The target, the archaeal nucleoside-triphosphatase ENG57_00080, has this sequence: MRKILVTGRPRSGKSTLVKRVVEKALGKGMKVGGIMTPELKEGNVRIGFLIVDVFTGESAVMAKSGEGFPRIGKYVVYTENISRLGVNAIRRAVKEADLIIIDEIGKMELLAAPFIDAVKYAVSSEKPFLGTIGVNVDHPLEWELKSRRDVELIFLTRENWYKTYIHVLNMLNLS

The starting design is a 64-residue minibinder: PSDDDDDDDDDDDGRDTDSGWEFTEEDLRQAREHGDDPASLLEFVEKFFNGSADTFIEFLRKRR

Co-folded model of the target and the binder:
Amino acid sequence: MRKILVTGRPRSGKSTLVKRVVEKALGKGMKVGGIMTPELKEGNVRIGFLIVDVFTGESAVMAKSGEGFPRIGKYVVYTENISRLGVNAIRRAVKEADLIIIDEIGKMELLAAPFIDAVKYAVSSEKPFLGTIGVNVDHPLEWELKSRRDVELIFLTRENWYKTYIHVLNMLNLS
Amino acid sequence: PSDDDDDDDDDDDGRDTDSGWEFTEEDLRQAREHGDDPASLLEFVEKFFNGSADTFIEFLRKRR
Repeated sequence: MRKILVTGRPRSGKSTLVKRVVEKALGKGMKVGGIMTPELKEGNVRIGFLIVDVFTGESAVMAKSGEGFPRIGKYVVYTENISRLGVNAIRRAVKEADLIIIDEIGKMELLAAPFIDAVKYAVSSEKPFLGTIGVNVDHPLEWELKSRRDVELIFLTRENWYKTYIHVLNMLNLS
Repeated sequence: PSDDDDDDDDDDDGRDTDSGWEFTEEDLRQAREHGDDPASLLEFVEKFFNGSADTFIEFLRKRR
């Protein structure tokens, strides 16, 4: 089965690419599961991120600006929500979905040890997989995933965005 | 060795913003060459990036 890992600098369009792929897959009647982590905003100001179960649409706060631990930058990270909703979403996707999404494997998510195990479980399944990973997560999982012979690593830029999107659709039999 | 890595500085909140996303003229040109209707890309932006994160979440919930 095809396994795709998209990396790229901020604002390269990783999450936009994933949203478009999910829309196409759902439009073709596929069951799509896993996680997405959209911004949480007040007005035009990002105050954090949600974690969303793609299969059910359930969400919880993944990170929010404020005081507390653990944290990445200005954001307190709610690792319990990642470990519960995020892990459950990924495990559900392995069992019930036609396509597994993990957007994003990033520094915040990697603070939750159960998330790391869930990612490995998903990538090791026989199901199609589309994940995104930050450029500088600096975590052993990065090298483990990038070294897999069954994973195609793609570096996304604004210049190659559309070509990459089409390539991903083709690999997933969605074109 | 990259001095142009201003968002690469261990701050991995570089998930794409939903506000301000626009497809380039090159994206639209490539869509036409591939045989895709570029209007579908513009509709996607209007549908999911002209609103809040709730718009995409609601789309997921109603996809039955």

The binder has a long acidic loop followed by three helices. The loop runs along the target's R11–T16 stretch, helix 1 lies against target Y162, and helices 2 and 3 cover a surface extending from target K19 and R20 to M36 and V54. All structures and binding effects here are computed, not measured. Each trial mutates the incumbent, the best design so far, and mutations carry forward only if they beat it.

## Trial 1: W21->F

Binder W21, in the long loop, rests against target S12, G13, T16, R158 and W161. With phenylalanine there, predicted binding is about the same. The smaller ring keeps all those neighbors but S12, so it probably covers enough of the patch.

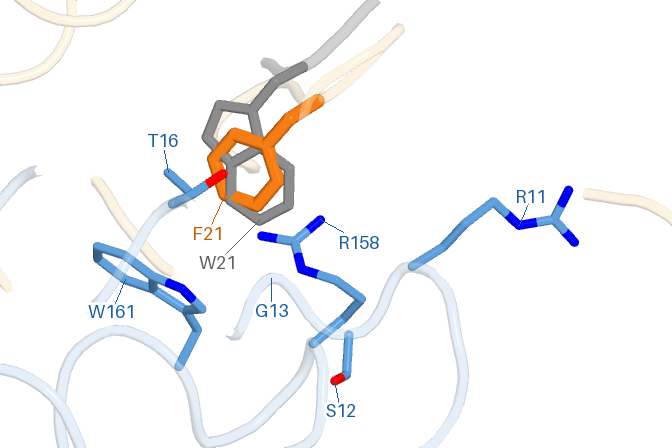
W21->F beside target S12, G13, T16, R158 and W161, with the old side chain gray, the new one orange and target residues blue. Each close-up shows one of several predicted models, with close polar atoms joined by dashes; some don't hold up in repeat predictions, and the text doesn't count them.

## Trial 2: A31->G

In helix 1, binder A31 sits against target Y162. Removing its methyl group is predicted to be harmless. Glycine only grazes the tyrosine, while binder D36 gains a salt bridge to target R20 and binder F44 reaches target T16, perhaps offsetting a small loss.

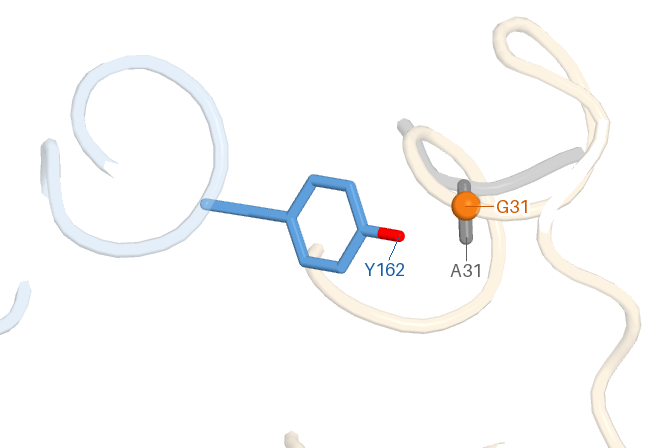
A31->G beside target Y162.

## Trial 3: D27->N

Binder D27, also in helix 1, forms a salt bridge with target R158. The predicted effect is neutral. Asparagine hydrogen bonds to that arginine's backbone instead, suggesting that the charge is dispensable.

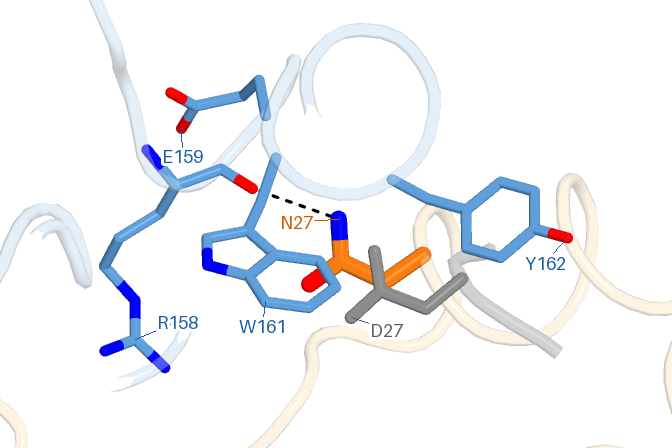
D27->N near target R158, W161 and Y162.

## Trial 4: R61->K

From helix 3, binder R61 leans on target G57 and hydrogen bonds to its backbone. Lysine comes out level in the prediction. It keeps the contact without the hydrogen bond, which therefore seems to add little.

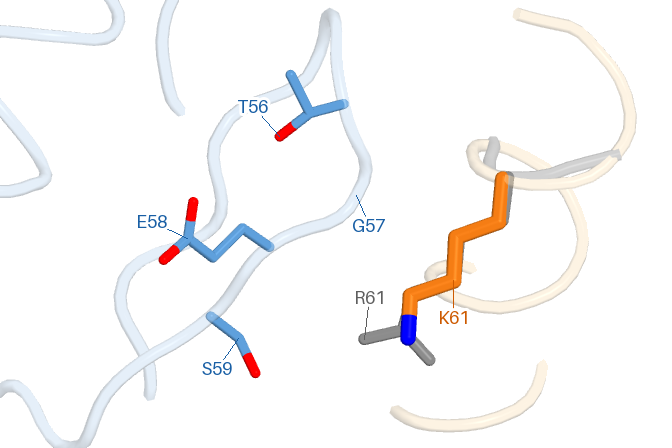
R61->K beside target T56, G57 and E58.

## Trial 5: D13->E and F56->P

Binder D13, in the loop, pairs with target R46 and touches target F49 and Y75. Binder F56, in helix 3, lies against target K19, V22 and M36. The double mutant is far less likely to bind, by the model, and finds no reliable placement. Proline is the natural suspect, since it removes a large ring and disrupts helical hydrogen bonding, but neither mutation is tested alone.

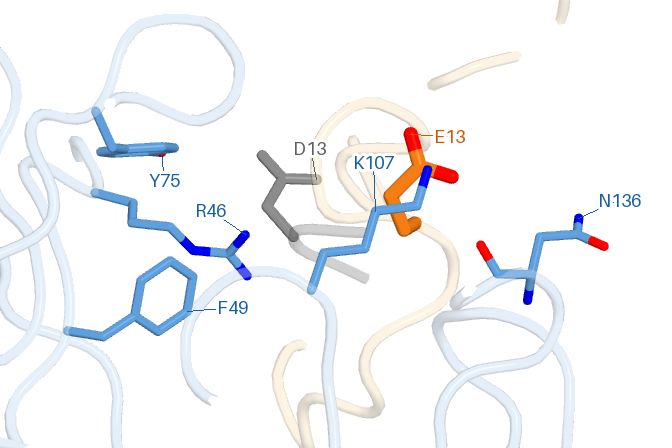
D13->E, overlaid on the earlier design's pose, near target R46, F49 and Y75.

## Trial 6: A31->R

This trial puts a long, charged side chain where binder A31 meets target Y162. The predicted effect is strongly negative, with no convincing complex. Since glycine is tolerated, a plausible reading is that helix 1 sits too close to the tyrosine to fit arginine.

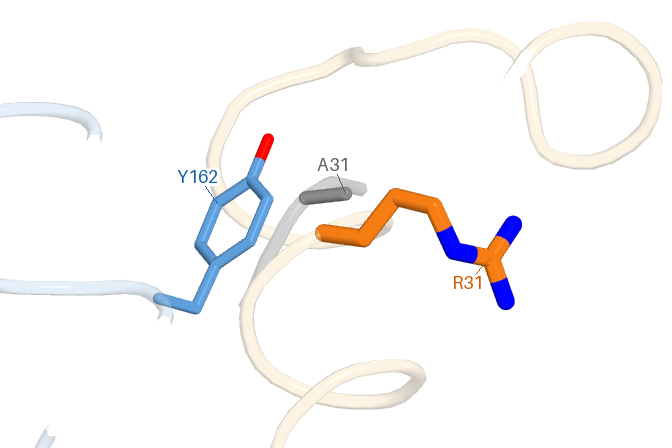
A31->R beside target Y162.

## Trial 7: F44->I and F49->W

Both positions are in helix 2, where binder F44 lies across target K19, R20 and E23, and binder F49 touches target T16. The pair is predicted to bind worse. Isoleucine loses K19, while tryptophan reaches both T16 and K19. Binder I57 gains target G57, but binder S40 loses its hydrogen bond to target R20 and binder F56 slips off target V22. The swaps may unsettle the neighboring packing, though their shares cannot be separated.

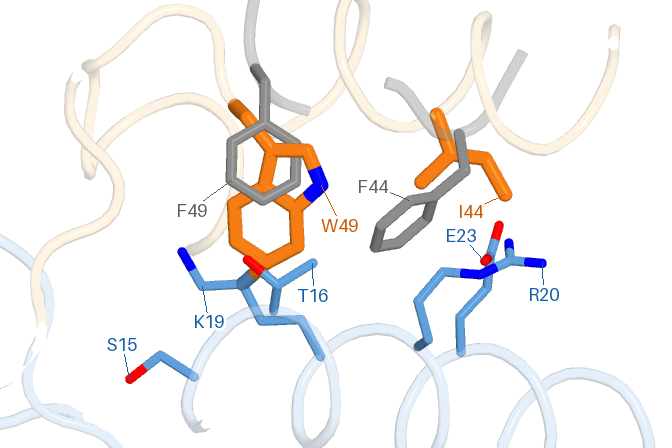
F44->I and F49->W with target T16, K19, R20 and E23.

## Trial 8: Q30->K

Binder Q30, in helix 1, nestles against target Y162 and K163. Lysine comes out far behind in the prediction, and its position on the target is uncertain. Repulsion from K163 is a possible cause, although there are no dependable contacts to confirm it.

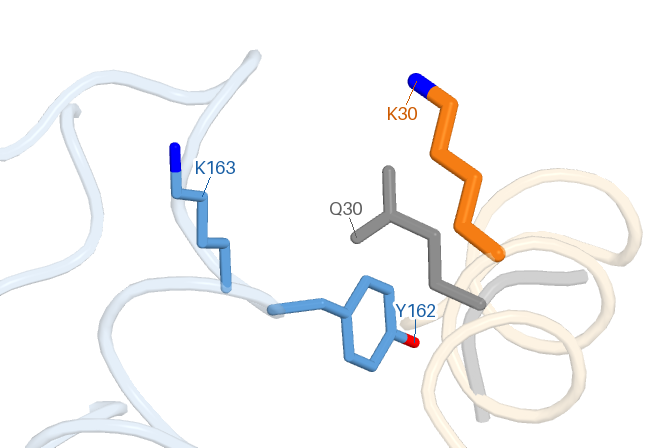
Q30->K near target Y162 and K163.

## Trial 9: F56->I

Here binder F56, which spans target K19, V22 and M36, changes alone. The mutation is predicted to be harmful. Isoleucine leaves all of those partners and touches target P38 instead. The binder's loop makes some new contacts, but its D18 loses a salt bridge to target K19 and its S40 a hydrogen bond to target R20. A short, branched side chain apparently cannot fill the space as a ring does.

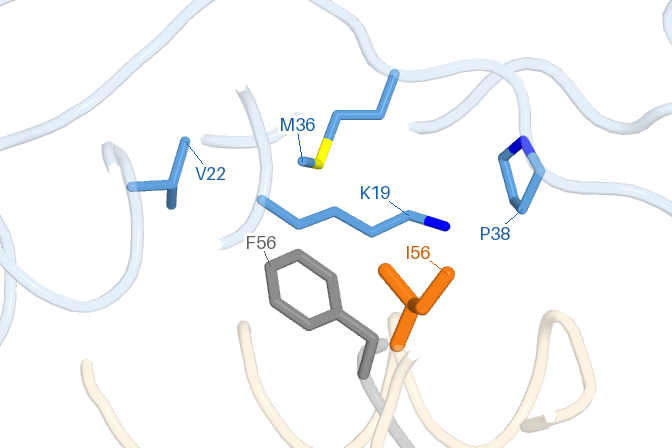
F56->I among target K19, V22, M36 and P38.

## Trial 10: D5->R

Binder D5, early in the acidic loop, has no lasting contact with the target. Reversing its charge leaves predicted binding essentially unchanged. Arginine finds no stable partner either, which likely explains the indifference.

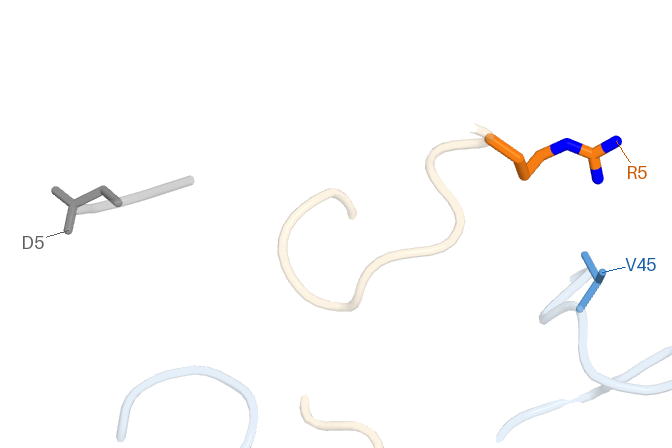
D5->R near target V45, with the old binder overlaid on the new pose.

## Trial 11: D7->E

Binder D7 likewise makes no consistent target contact. The model finds this mutation neither helpful nor harmful. Glutamate keeps the charge and stays unengaged, so this stretch seems to lie outside the interface.

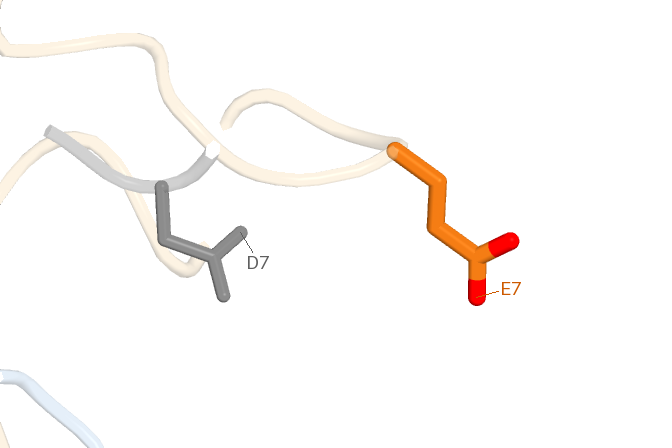
D7->E, with the old binder overlaid on the new pose and no target residue close enough to draw.

## Trial 12: F23->L

Binder F23, in the loop before helix 1, rests against target W161. The leucine variant is predicted to bind better and becomes the incumbent. Leucine itself only brushes target R158, so its own contacts do not explain the gain.

The smaller side chain may let the loop settle differently. Binder T17 now hydrogen bonds to target R46 and the backbone of target R11. Meanwhile, binder D16 gives up its bond to R11 and nears the like-charged target E104, and binder D18 loses its salt bridge to target K19.

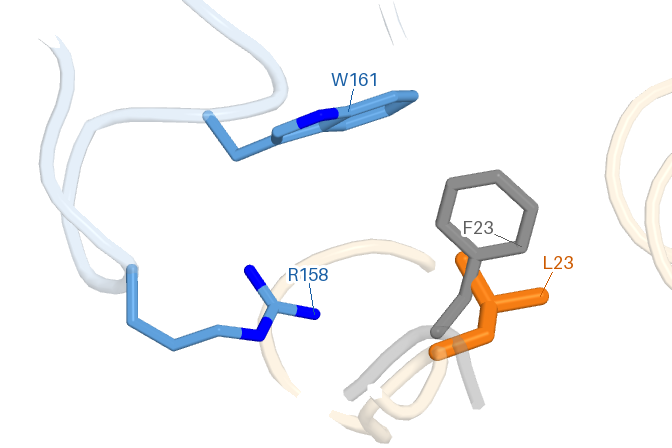
F23->L beside target R158 and W161.

## Trial 13: F49->T and F56->W

In the incumbent, binder F49 only skims target T16, while binder F56 still covers target K19, V22 and M36. The predicted effect is positive, and both mutations join L23 in the new incumbent.

Threonine hydrogen bonds to T16, and tryptophan keeps phenylalanine's partners with a broader ring. Elsewhere, binder D16 regains the backbone of target R11, binder L23 reaches target W161, and binder D27 bonds to the backbone of target Y162. The binder's S40 and F44 lose target R20 and T16, respectively. A polar partner for T16 and fuller hydrophobic coverage could both help, but neither is isolated.

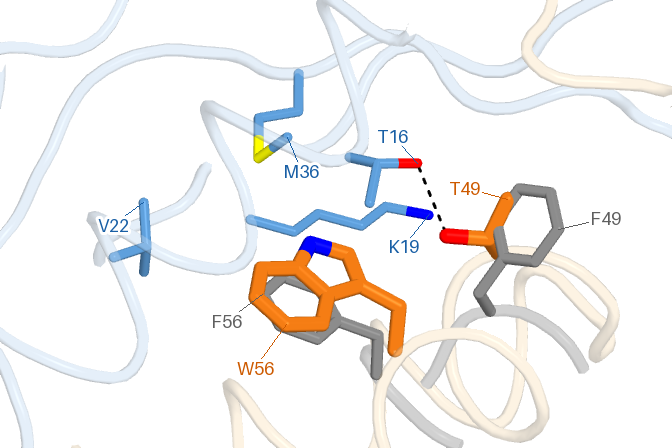
F49->T and F56->W with target T16, K19, V22 and M36.

## Trial 14: W21->F and R61->K

Binder W21 now hydrogen bonds to the backbone of target S12 and touches target S12, G13, T16 and W161. Binder R61 still bonds to the backbone of target G57. Together the mutations come out even in the prediction, and the incumbent stays. Both hydrogen bonds vanish while the packing survives, suggesting that surface contact matters more here.

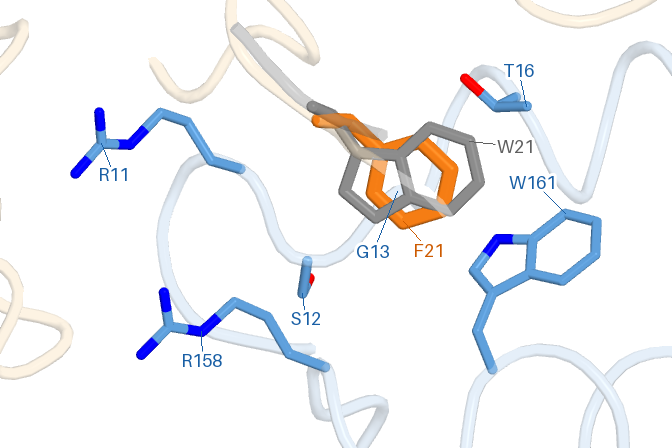
W21->F near target S12, G13, T16 and W161.

## Trial 15: W21->F and D36->E

The same swap at binder W21, beside target S12 and W161, is paired with one at binder D36, which lies between helices 1 and 2 and hydrogen bonds to target Y162. The combination is predicted to be harmless. Phenylalanine again loses the S12 hydrogen bond and adds contact with target R158. Glutamate keeps Y162 and forms a salt bridge with target R20, showing that an added ion pair need not bring a predicted gain.

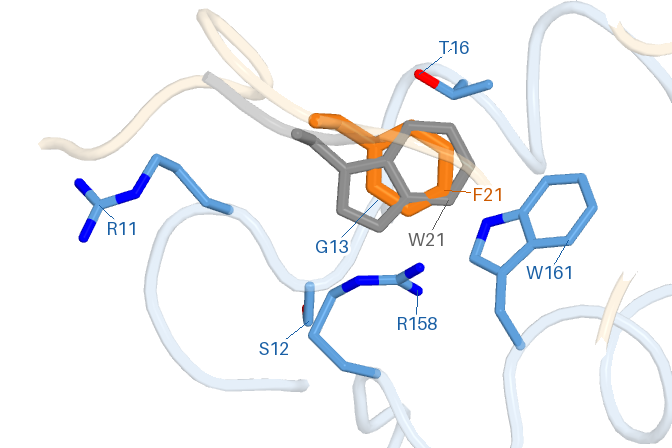
W21->F among target S12, G13, T16, R158 and W161.

## Trial 16: D13->Y

By now binder D13 has only glancing contact with target I72, Y75, K107 and M108. Tyrosine is predicted to bind about as well. It merely brushes I72 and K107, so the ring probably buries little surface.

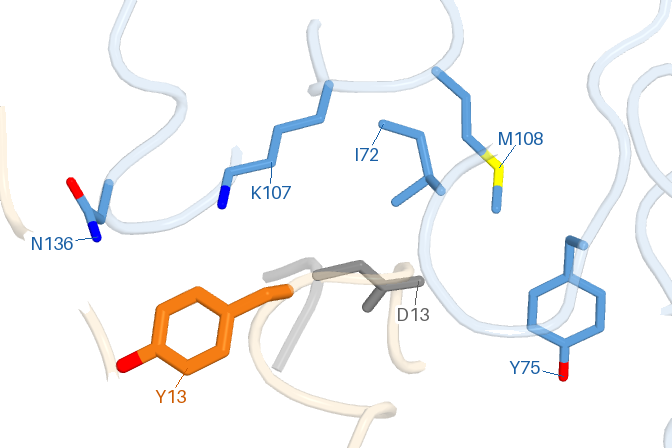
D13->Y near target I72, Y75, K107 and M108.

## Trial 17: A31->F and D36->F

Binder A31 and D36 both touch target Y162, the aspartate also through a hydrogen bond. This variant is predicted to bind far worse. Both rings contact Y162, and binder F36 reaches target I166, but the hydrogen bond is gone. Binder D27 also loses Y162, and binder L23 loses target W161. Crowding that displaces helix 1 would fit the arginine result at position 31, though the lost polar contact may contribute too.

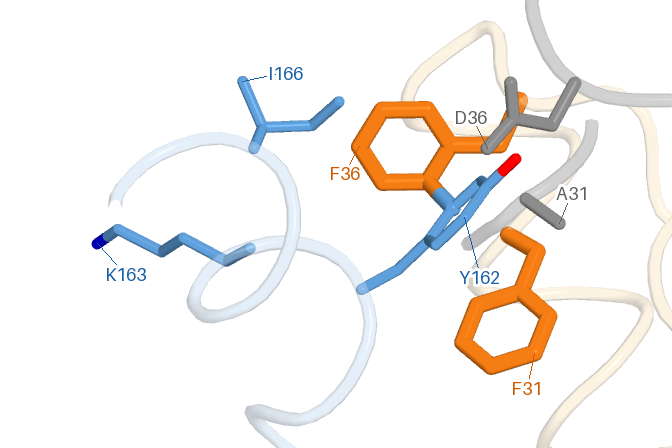
A31->F and D36->F near target Y162, K163 and I166, with the old binder overlaid on the new pose.

## What this target wants

The best design carries F23->L, F49->T and F56->W, and is predicted to bind far better than the start, with a confidently modelled interface: PSDDDDDDDDDDDGRDTDSGWELTEEDLRQAREHGDDPASLLEFVEKFTNGSADTWIEFLRKRR

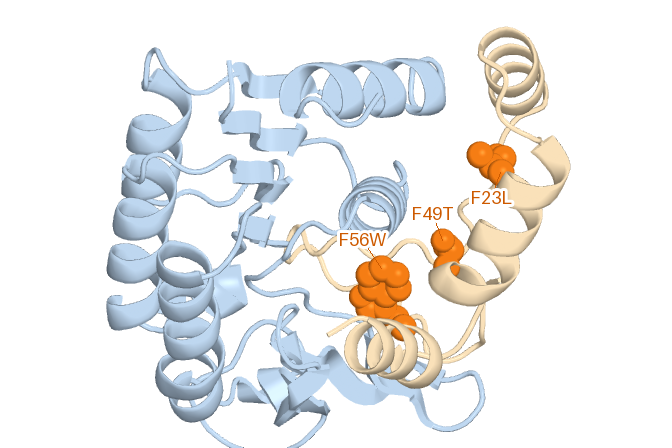
The final complex, with the target pale blue, the binder pale orange and side chains that differ from the start as orange spheres.

The predictions favor a large aromatic at binder position 56, against target K19, V22 and M36, ideally tryptophan together with T49 bonding to target T16. Binder F44 is best retained across target K19, R20 and E23, although its replacement is tested only in a pair. In the loop, either aromatic tried at 21 serves the patch around target G13 and W161, and leucine is preferred to phenylalanine at 23. Binder R15 and D16, never mutated, grip target E109 and the R11–S15 backbone, respectively.

Around target Y162, the model favors a small residue at binder position 31, glutamine over lysine at 30, and an acidic hydrogen-bond partner at 36. Binder positions 5, 7, 13, 27 and 61 accept the changes tried there singly. The predictions argue against bulk at 31, positive charge beside target K163, and isoleucine or, probably, proline at 56.